The target is the UPF0102 protein ELI_05985 from Erythrobacter litoralis.

Target sequence: MKRQIAERSGRDGERRAALWLRAKGWSILAQRVKTPRGEIDLVAKRGKLVAFVEVKWRKTRAELDHAIDEYRLSRVAAAAEAIAHDYAQDGEDYRIDVILLAPGSFPRHIANAWQP

Starting antibody Fv: VH: QVQLVESGGGVVRPGRSLRLSCAASGFTFSTYAMNWVRQAPGKGLEWVAYIFNKEGFIYYRDSVKGRFTISRDDSKNTLYLQMNSLRTEDTAVYYCARAGEQISPSGYYYDPMDVWGLGTTVTVSS VL: DIVMTQSPLSLSVTPGEPASISCRSSQSLLDSYGNNYLDWYLQKPGHSPQLLIYLNSNRASGVPDRFSGSGSGTEYTLKISRVEAEDVGVYYCMQSSENPPTFGQGTKLEIK

Here is the predicted structure of the unmutated complex.
């Protein structure tokens, strides 16, 4: 029960993030992409920029403001690097972005959240 | 060239309804979130409602929830505010405002209210 | 709701002199990524509001560089380095850290 609810909440968060990005003019190239180094929530593109997006969902804004999980972002970055050539072609940049969601709060989009 | 023009204001008695419209031009309306902000006579600004997509991202201030409905018609480049069960405290000039995407120097996407309409006046009185 | 408190509520300034407007929030507007969710607006007499500063320190397009924002957390300041006649109006700070967005009560700037 708890695991199914948490997984459903994660998919709902990913759908909301995708909806937000599409409304902002991003194309969603892929969702829930599995790689040898982990899963990427969303792959999105606008112009020549490809974003590998980690979606964070919490019950409140205060819970979203907890410290960044750098280990989790490093795993997302490793996964993105493994598949970047499939999405970001010559002349295109890619980066790791975070979208923060909480009920009743505006979405927050943090560009380039992973800086090693 | 970017322009927002509100209409539909008027004088009504408490308990009645009004629908405000905000006509947008000079930009791609469908890709911008929109706000309603009001200002009571001689008072400051008060945020009322926000819409980005009719399928999600709709927010209201608590005092208008259940009475006001924000909506948009992207094919007509028009934002709406349906105001039901109006109260005297709803008396104000109502502005629509575009949430125009900015990218901060640190790379943060942010949507401040960068373009405001001219306002339309709503008066609710006995 | 986050309460935004401005001071002073009214300010008279000689042209060419600096002006400073303070804004305090009932809780921090700073997130863990370093953003301060504080915007400044100007409403000139007889006009609708216009954006001056977003995220504390970034000037909106077309805003002169004599306007600057500073501060962090719960205390913010808008500075005008040399006040001009066109700067007359009511200045509002607004937080967007938490819904609902809320405004300060306004600071009226006048020329002496």
């Amino acid at each position: 029960m708890k695991r199914q609810i948490a997984e459903r909440s994660g998919r709902d968060g990913e759908r909301r993030a995708a909806l937000w990005l599409r409304a902002k003019g991003w194309s969603i190239l892929a969702q829930r992409v599995k790689t040898p180094r982990g899963e990427i929530d969303l792959v999105a593109k606008r112009g020549k920029l490809v974003a590998f997006v980690e979606v964070k969902w919490r019950k409140t804004r205060a819970e979203l403001d907890h410290a960044i999980d750098e280990y989790r972002l490093s795993r997302v970055a490793a996964a993105a690097e493994a598949i970047a050539h499939d999405y970001a072609q010559d002349g295109e940049d890619y980066r790791i972005d975070v979208i923060l969601l909480a009920p009743g709060s505006f979405p927050r989009h943090i560009a380039n959240a992973w800086q090693p | 060239q970017v322009q927002l023009v509100e209409s539909g204001g008027g004088v009504v008695r408490p308990g009645r309804s009004l629908r405000l419209s905000c006509a947008a031009s000079g930009f791609t309306f469908s890709t911008y979130a929109m706000n309603w902000v009001r200002q009571a006579p001689g008072k400051g600004l008060e945020w009322v409602a926000y819409i980005f997509n009719k399928e999600g991202f709709i927010y209201y201030r608590d005092s208008v929830k259940g009475r006001f409905t924000i909506s948009r018609d992207d094919s007509k480049n028009t934002l709406y505010l349906q105001m039901n069960s109006l109260r005297t405290e709803d008396t104000a000039v109502y502005y629509c405002a575009r949430a125009g995407e900015q990218i901060s120097p640190s790379g943060y996407y942010y949507d401040p209210m960068d373009v405001w309409g001219l306002g339309t006046t709503v008066t609710v009185s006995s | 709701d986050i309460v935004m408190t401005q001071s002073p509520l009214s300010l008279s300034v000689t042209p060419g002199e600096p002006a400073s407007i303070s804004c305090r929030s009932s809780q921090s507007l700073l997130d863990s990524y370093g953003n301060n969710y504080l915007d400044w607006y100007l409403q000139k007499p007889g006009h609708s509001p216009q954006l001056l500063i977003y995220l504390n320190s970034n000037r909106a397009s077309g805003v002169p560089d004599r306007f600057s924002g500073s501060g962090s957390g719960t205390e913010y300041t808008l500075k005008i380095s040399r006040v001009e006649a066109e700067d007359v109006g009511v200045y509002y700070c607004m937080q967007s850290s938490e819904n609902p967005p809320t405004f300060g009560q306004g600071t009226k700037l006048e020329i002496k």

All structures and binding effects here are computed rather than measured, and may be mistaken.

Heavy-chain Y50M and E101W with light-chain S28D (numbered sequentially along each chain) appear to impair predicted binding severely. In the starting design, heavy-chain Y50 rests on target F106, heavy-chain E101 forms salt bridges with target K24 and R46, and light-chain S28 has no steady partner. The variant cannot be placed reliably, so its contacts are unknown, although tryptophan cannot form those salt bridges.

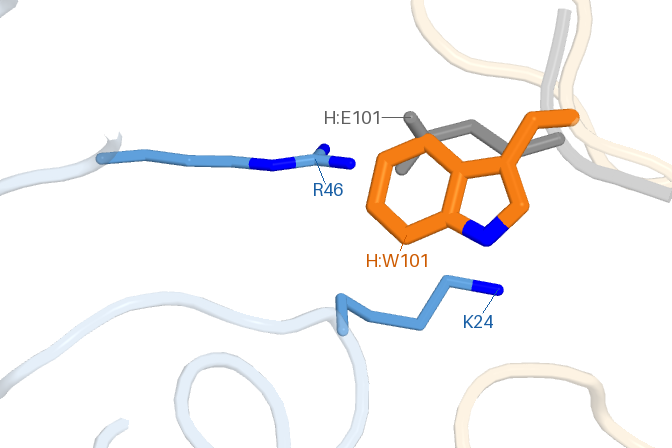
Heavy-chain E101W beside target K24 and R46, with the old side chain gray, the new one orange and target residues blue. Dashes in these pictures mark polar contacts in a single prediction; the discussion ignores those that don't recur across predictions.

In this binder, heavy-chain Y32S, S106G and Y109E with light-chain E98Y do not appreciably alter predicted binding. In CDR-H3, E109 leaves target R95 and A111 for a salt bridge with target K24, but keeps the backbone hydrogen bond to target H109. Light-chain Y98 replaces a salt bridge to target R61 with packing, and the other two positions make little or no contact.

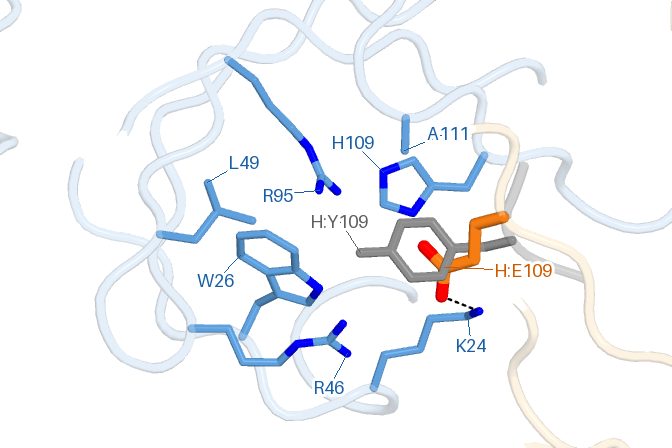
Heavy-chain Y109E near target K24, R95, H109 and A111.

Judged against the running best, still the starting design, the variant with heavy-chain Y109E alone has a far looser predicted hold. The glutamate pairs with target K24, R46 and R95, yet CDR-H3 loses its backbone hydrogen bonds to target H109 and A111. The previous variant keeps the first of these, which suggests that backbone pairing matters more than added salt bridges.

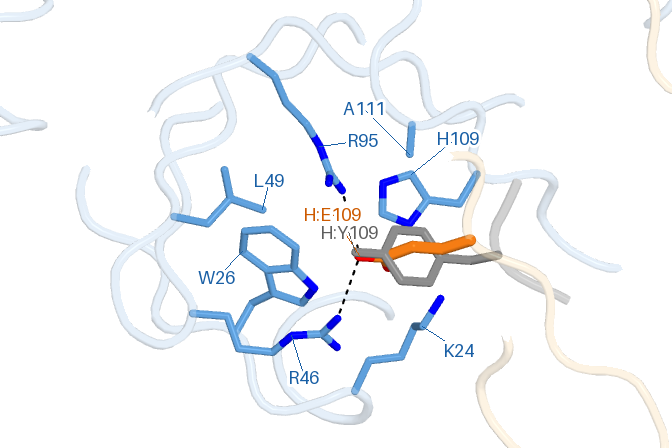
Heavy-chain Y109E among target K24, R46, R95 and H109.

Heavy-chain F57W, E101Q and Y109Q with light-chain N99L: a worse binder, by prediction. Neutral heavy-chain Q101 loses the salt bridges to target K24 and R46, and heavy-chain Q109 lets go of target R95 and A111. Heavy-chain W57 and light-chain L99 both find additional contacts, and no single mutation can be blamed.

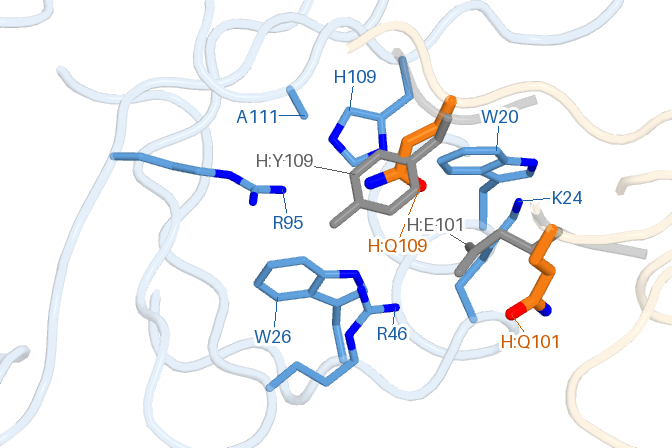
Heavy-chain Y109Q and E101Q near target K24, R46, R95 and H109.

Light-chain P101H appears to have essentially no effect on predicted binding. Proline and histidine at this CDR-L3 position both lie against target F106, so either ring seems to serve.

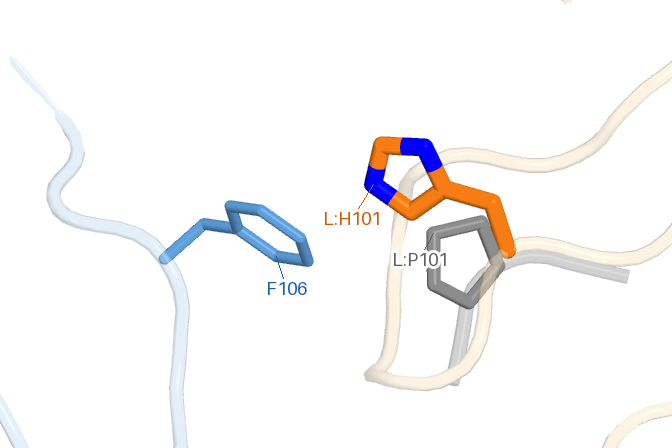
Light-chain P101H beside target F106.

In this binder, heavy-chain F52I, N53F and Y59L reduce predicted binding. These mutations reshuffle CDR-H2: I52 keeps target W20 but exchanges target A23 and K24 for F106 and P107, while F53 settles on target L19 and A23. Heavy-chain L59 loses the tyrosine's packing on target F106 and its hydrogen bond to the target S105 backbone.

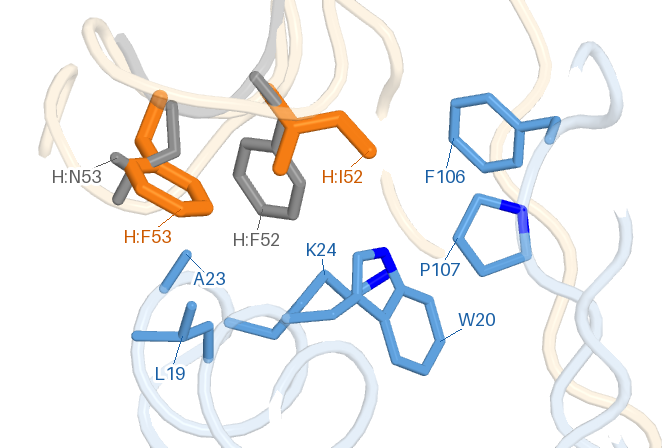
Heavy-chain F52I and N53F near target L19, W20, A23 and F106.

With heavy-chain N53I and Y59L plus light-chain Y33W and Y37W, the modelled hold is neither firmer nor looser than that of the running best. Light-chain W33 keeps target I68 and I110 but not L100, and light-chain W37 stays on target R108. Heavy-chain I53 meets target L19, and heavy-chain L59 retains target F106. Largely preserved packing may explain the tolerance.

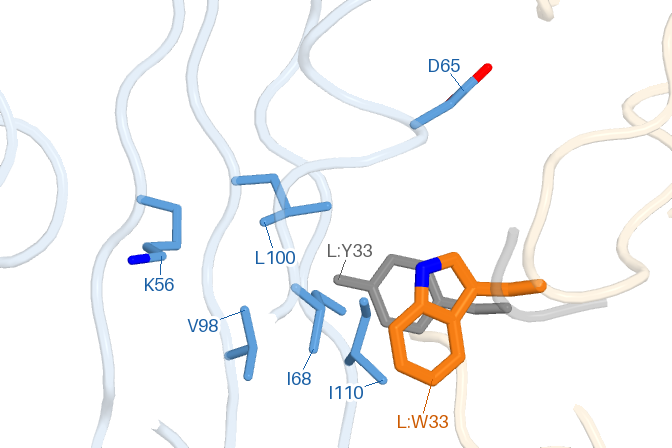
Light-chain Y33W near target I68, L100 and I110.

Heavy-chain F52W: a weaker predicted binder. Phenylalanine lies against W20, A23 and K24 on a target helix. Tryptophan misses target A23, and heavy-chain Y59 comes off target F106, suggesting that the larger ring disturbs the fit of CDR-H2.

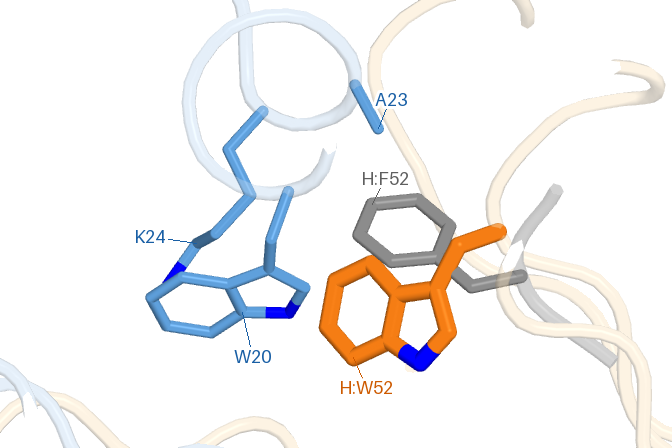
Heavy-chain F52W beside target W20, A23 and K24.

Heavy-chain F57W appears to impair computed binding. Both rings touch target R16, L19, W20 and P107, and nothing is lost elsewhere, so the contacts do not explain the decline.

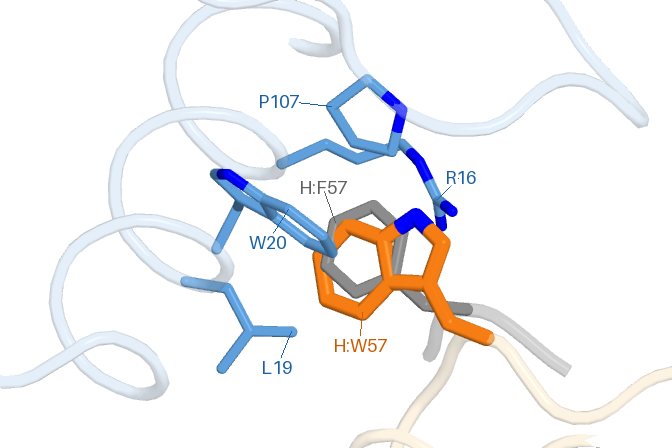
Heavy-chain F57W among target R16, L19, W20 and P107.

In this binder, light-chain Y33F leaves predicted binding about the same. Either CDR-L1 ring covers the hydrophobic patch of target I68, L100 and I110, so the hydroxyl seems dispensable in this setting.

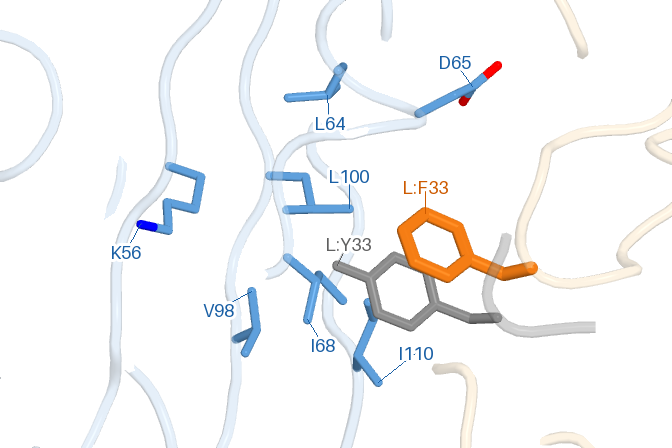
Light-chain Y33F beside target I68, L100 and I110.

Judged against the running best, the heavy-chain G56D variant's predicted hold is neither firmer nor looser. Glycine only grazes target L19, whereas aspartate forms a salt bridge with target R16. The cost of stripping water from the charges may cancel their attraction.

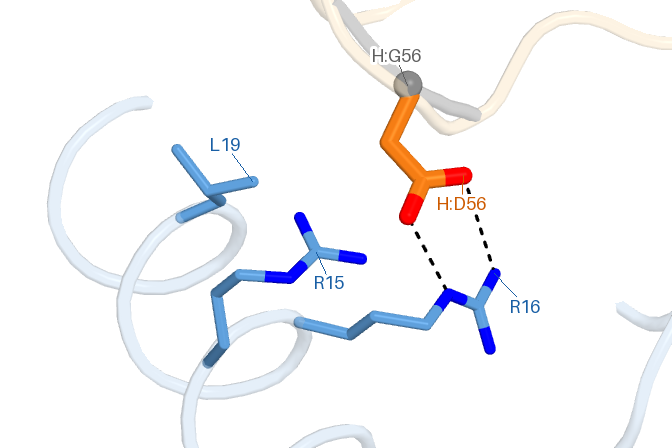
Heavy-chain G56D near target R15, R16 and L19.

Heavy-chain F52L and E101F with light-chain Y33I: a much worse binder in the prediction. Heavy-chain L52 keeps the phenylalanine's partners, but heavy-chain F101 forfeits the salt bridges to target K24 and R46. Light-chain I33 reaches only I110 of the target's hydrophobic patch. These losses are plausible causes, though neither is isolated.

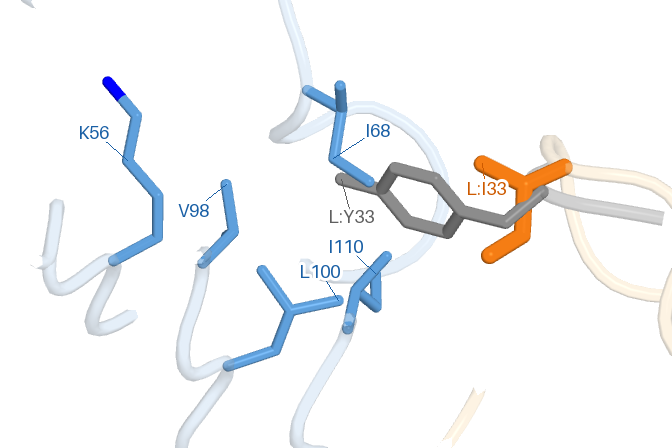
Light-chain Y33I near target I68, L100 and I110.

Heavy-chain F52L with light-chain L29V and E98Y appears to improve predicted binding. Heavy-chain L52 sits on target W20 and A23, here without K24, and light-chain Y98 lies against target R61 in place of a salt bridge. Light-chain position 29 has no steady contact before or after, but nearby light-chain S32 gains a hydrogen bond to target D65. The credit cannot be divided, and all three mutations pass into the new running best.

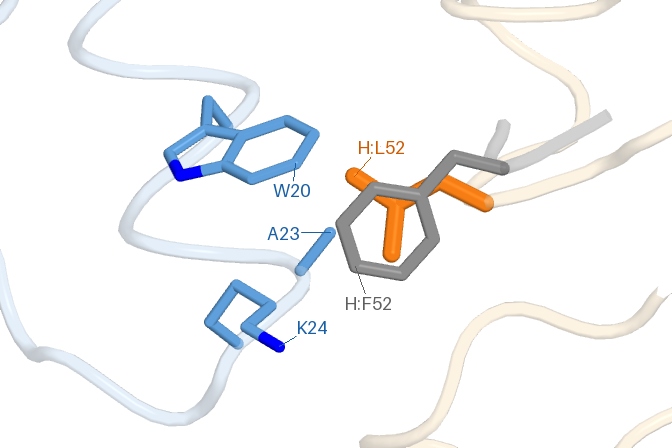
Heavy-chain F52L beside target W20, A23 and K24.

In this updated binder, light-chain S32G boosts predicted binding. Serine touches and hydrogen-bonds to target D65, whereas glycine bonds to it through the backbone, and light-chain Y33 now rests against it too. Removing the side chain may let CDR-L1 settle closer. The mutation is carried forward.

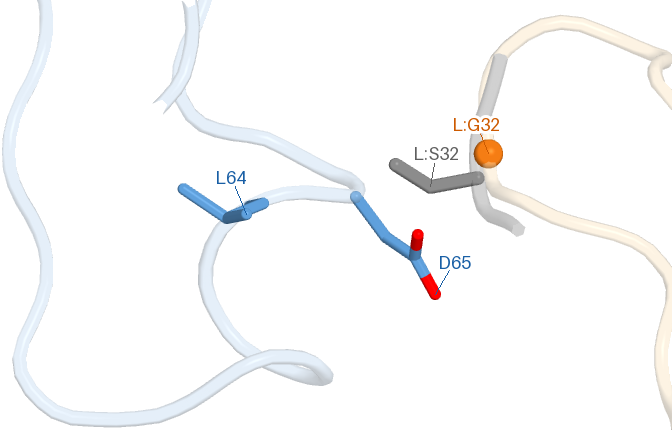
Light-chain S32G beside target L64 and D65.

With heavy-chain I103L and Y108L plus light-chain S97R and Y98E, the predicted hold is slightly firmer than that of the running best. Light-chain R97 trades hydrogen bonds with target R61 and R108 for a salt bridge to target D65, though it sits near both positive charges. Restored light-chain E98 pairs with target R61 again, perhaps easing that repulsion. Heavy-chain position 108 shifts from target I110 to R108, while heavy-chain position 103 still just brushes target A111. All four mutations are kept.

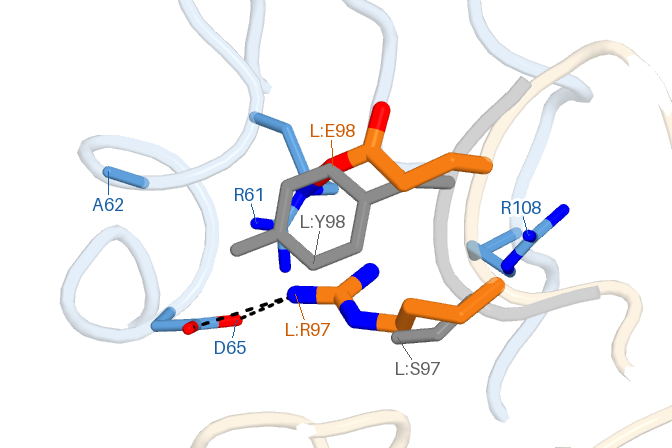
Light-chain S97R and Y98E near target R61, D65 and R108.

Heavy-chain L52I: no real change in predicted binding. Both isomers contact target W20, A23 and K24, so branching seems to matter little here, and leucine stays.

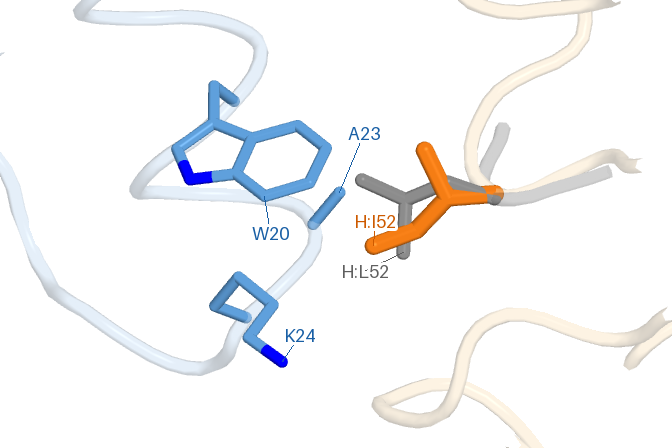
Heavy-chain L52I beside target W20, A23 and K24.

The best design overall carries heavy-chain F52L, I103L and Y108L with light-chain L29V, S32G and S97R. It is predicted to bind far better than the starting design, with a confidently modelled interface.

Final sequence: VH: QVQLVESGGGVVRPGRSLRLSCAASGFTFSTYAMNWVRQAPGKGLEWVAYILNKEGFIYYRDSVKGRFTISRDDSKNTLYLQMNSLRTEDTAVYYCARAGEQLSPSGLYYDPMDVWGLGTTVTVSS VL: DIVMTQSPLSLSVTPGEPASISCRSSQSVLDGYGNNYLDWYLQKPGHSPQLLIYLNSNRASGVPDRFSGSGSGTEYTLKISRVEAEDVGVYYCMQSRENPPTFGQGTKLEIK

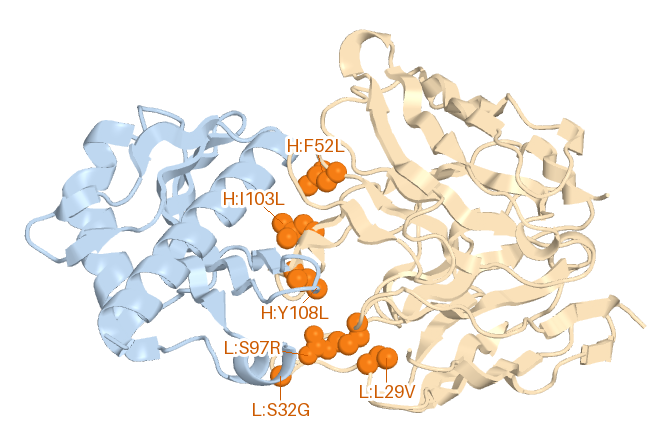
The final complex, with the target pale blue, the binder pale orange and side chains that differ from the start as orange spheres.

Against this target, the predictions favor moderately sized hydrophobic side chains on the helix bearing target W20: leucine or isoleucine at heavy-chain 52 and phenylalanine at heavy-chain 57. Heavy-chain Y50 and Y59 cover target F106. In CDR-H3, they favor keeping acidic E101 and D111 facing the target's K24 and R46 patch, and heavy-chain Y109 with its backbone paired to target H109.

On the light chain, they favor glycine at 32 beside target D65 and an aromatic ring at 33 over target I68 and I110. More tentatively, light-chain R97 and E98 complement target D65 and R61.

The predictions argue against tryptophan at heavy-chain 52 or 57, and against removing the charge at heavy-chain 101, although that change is only tried alongside other mutations. Extra salt bridges do not by themselves ensure better predicted binding, and are best avoided where they cost CDR-H3 its backbone pairing with the target.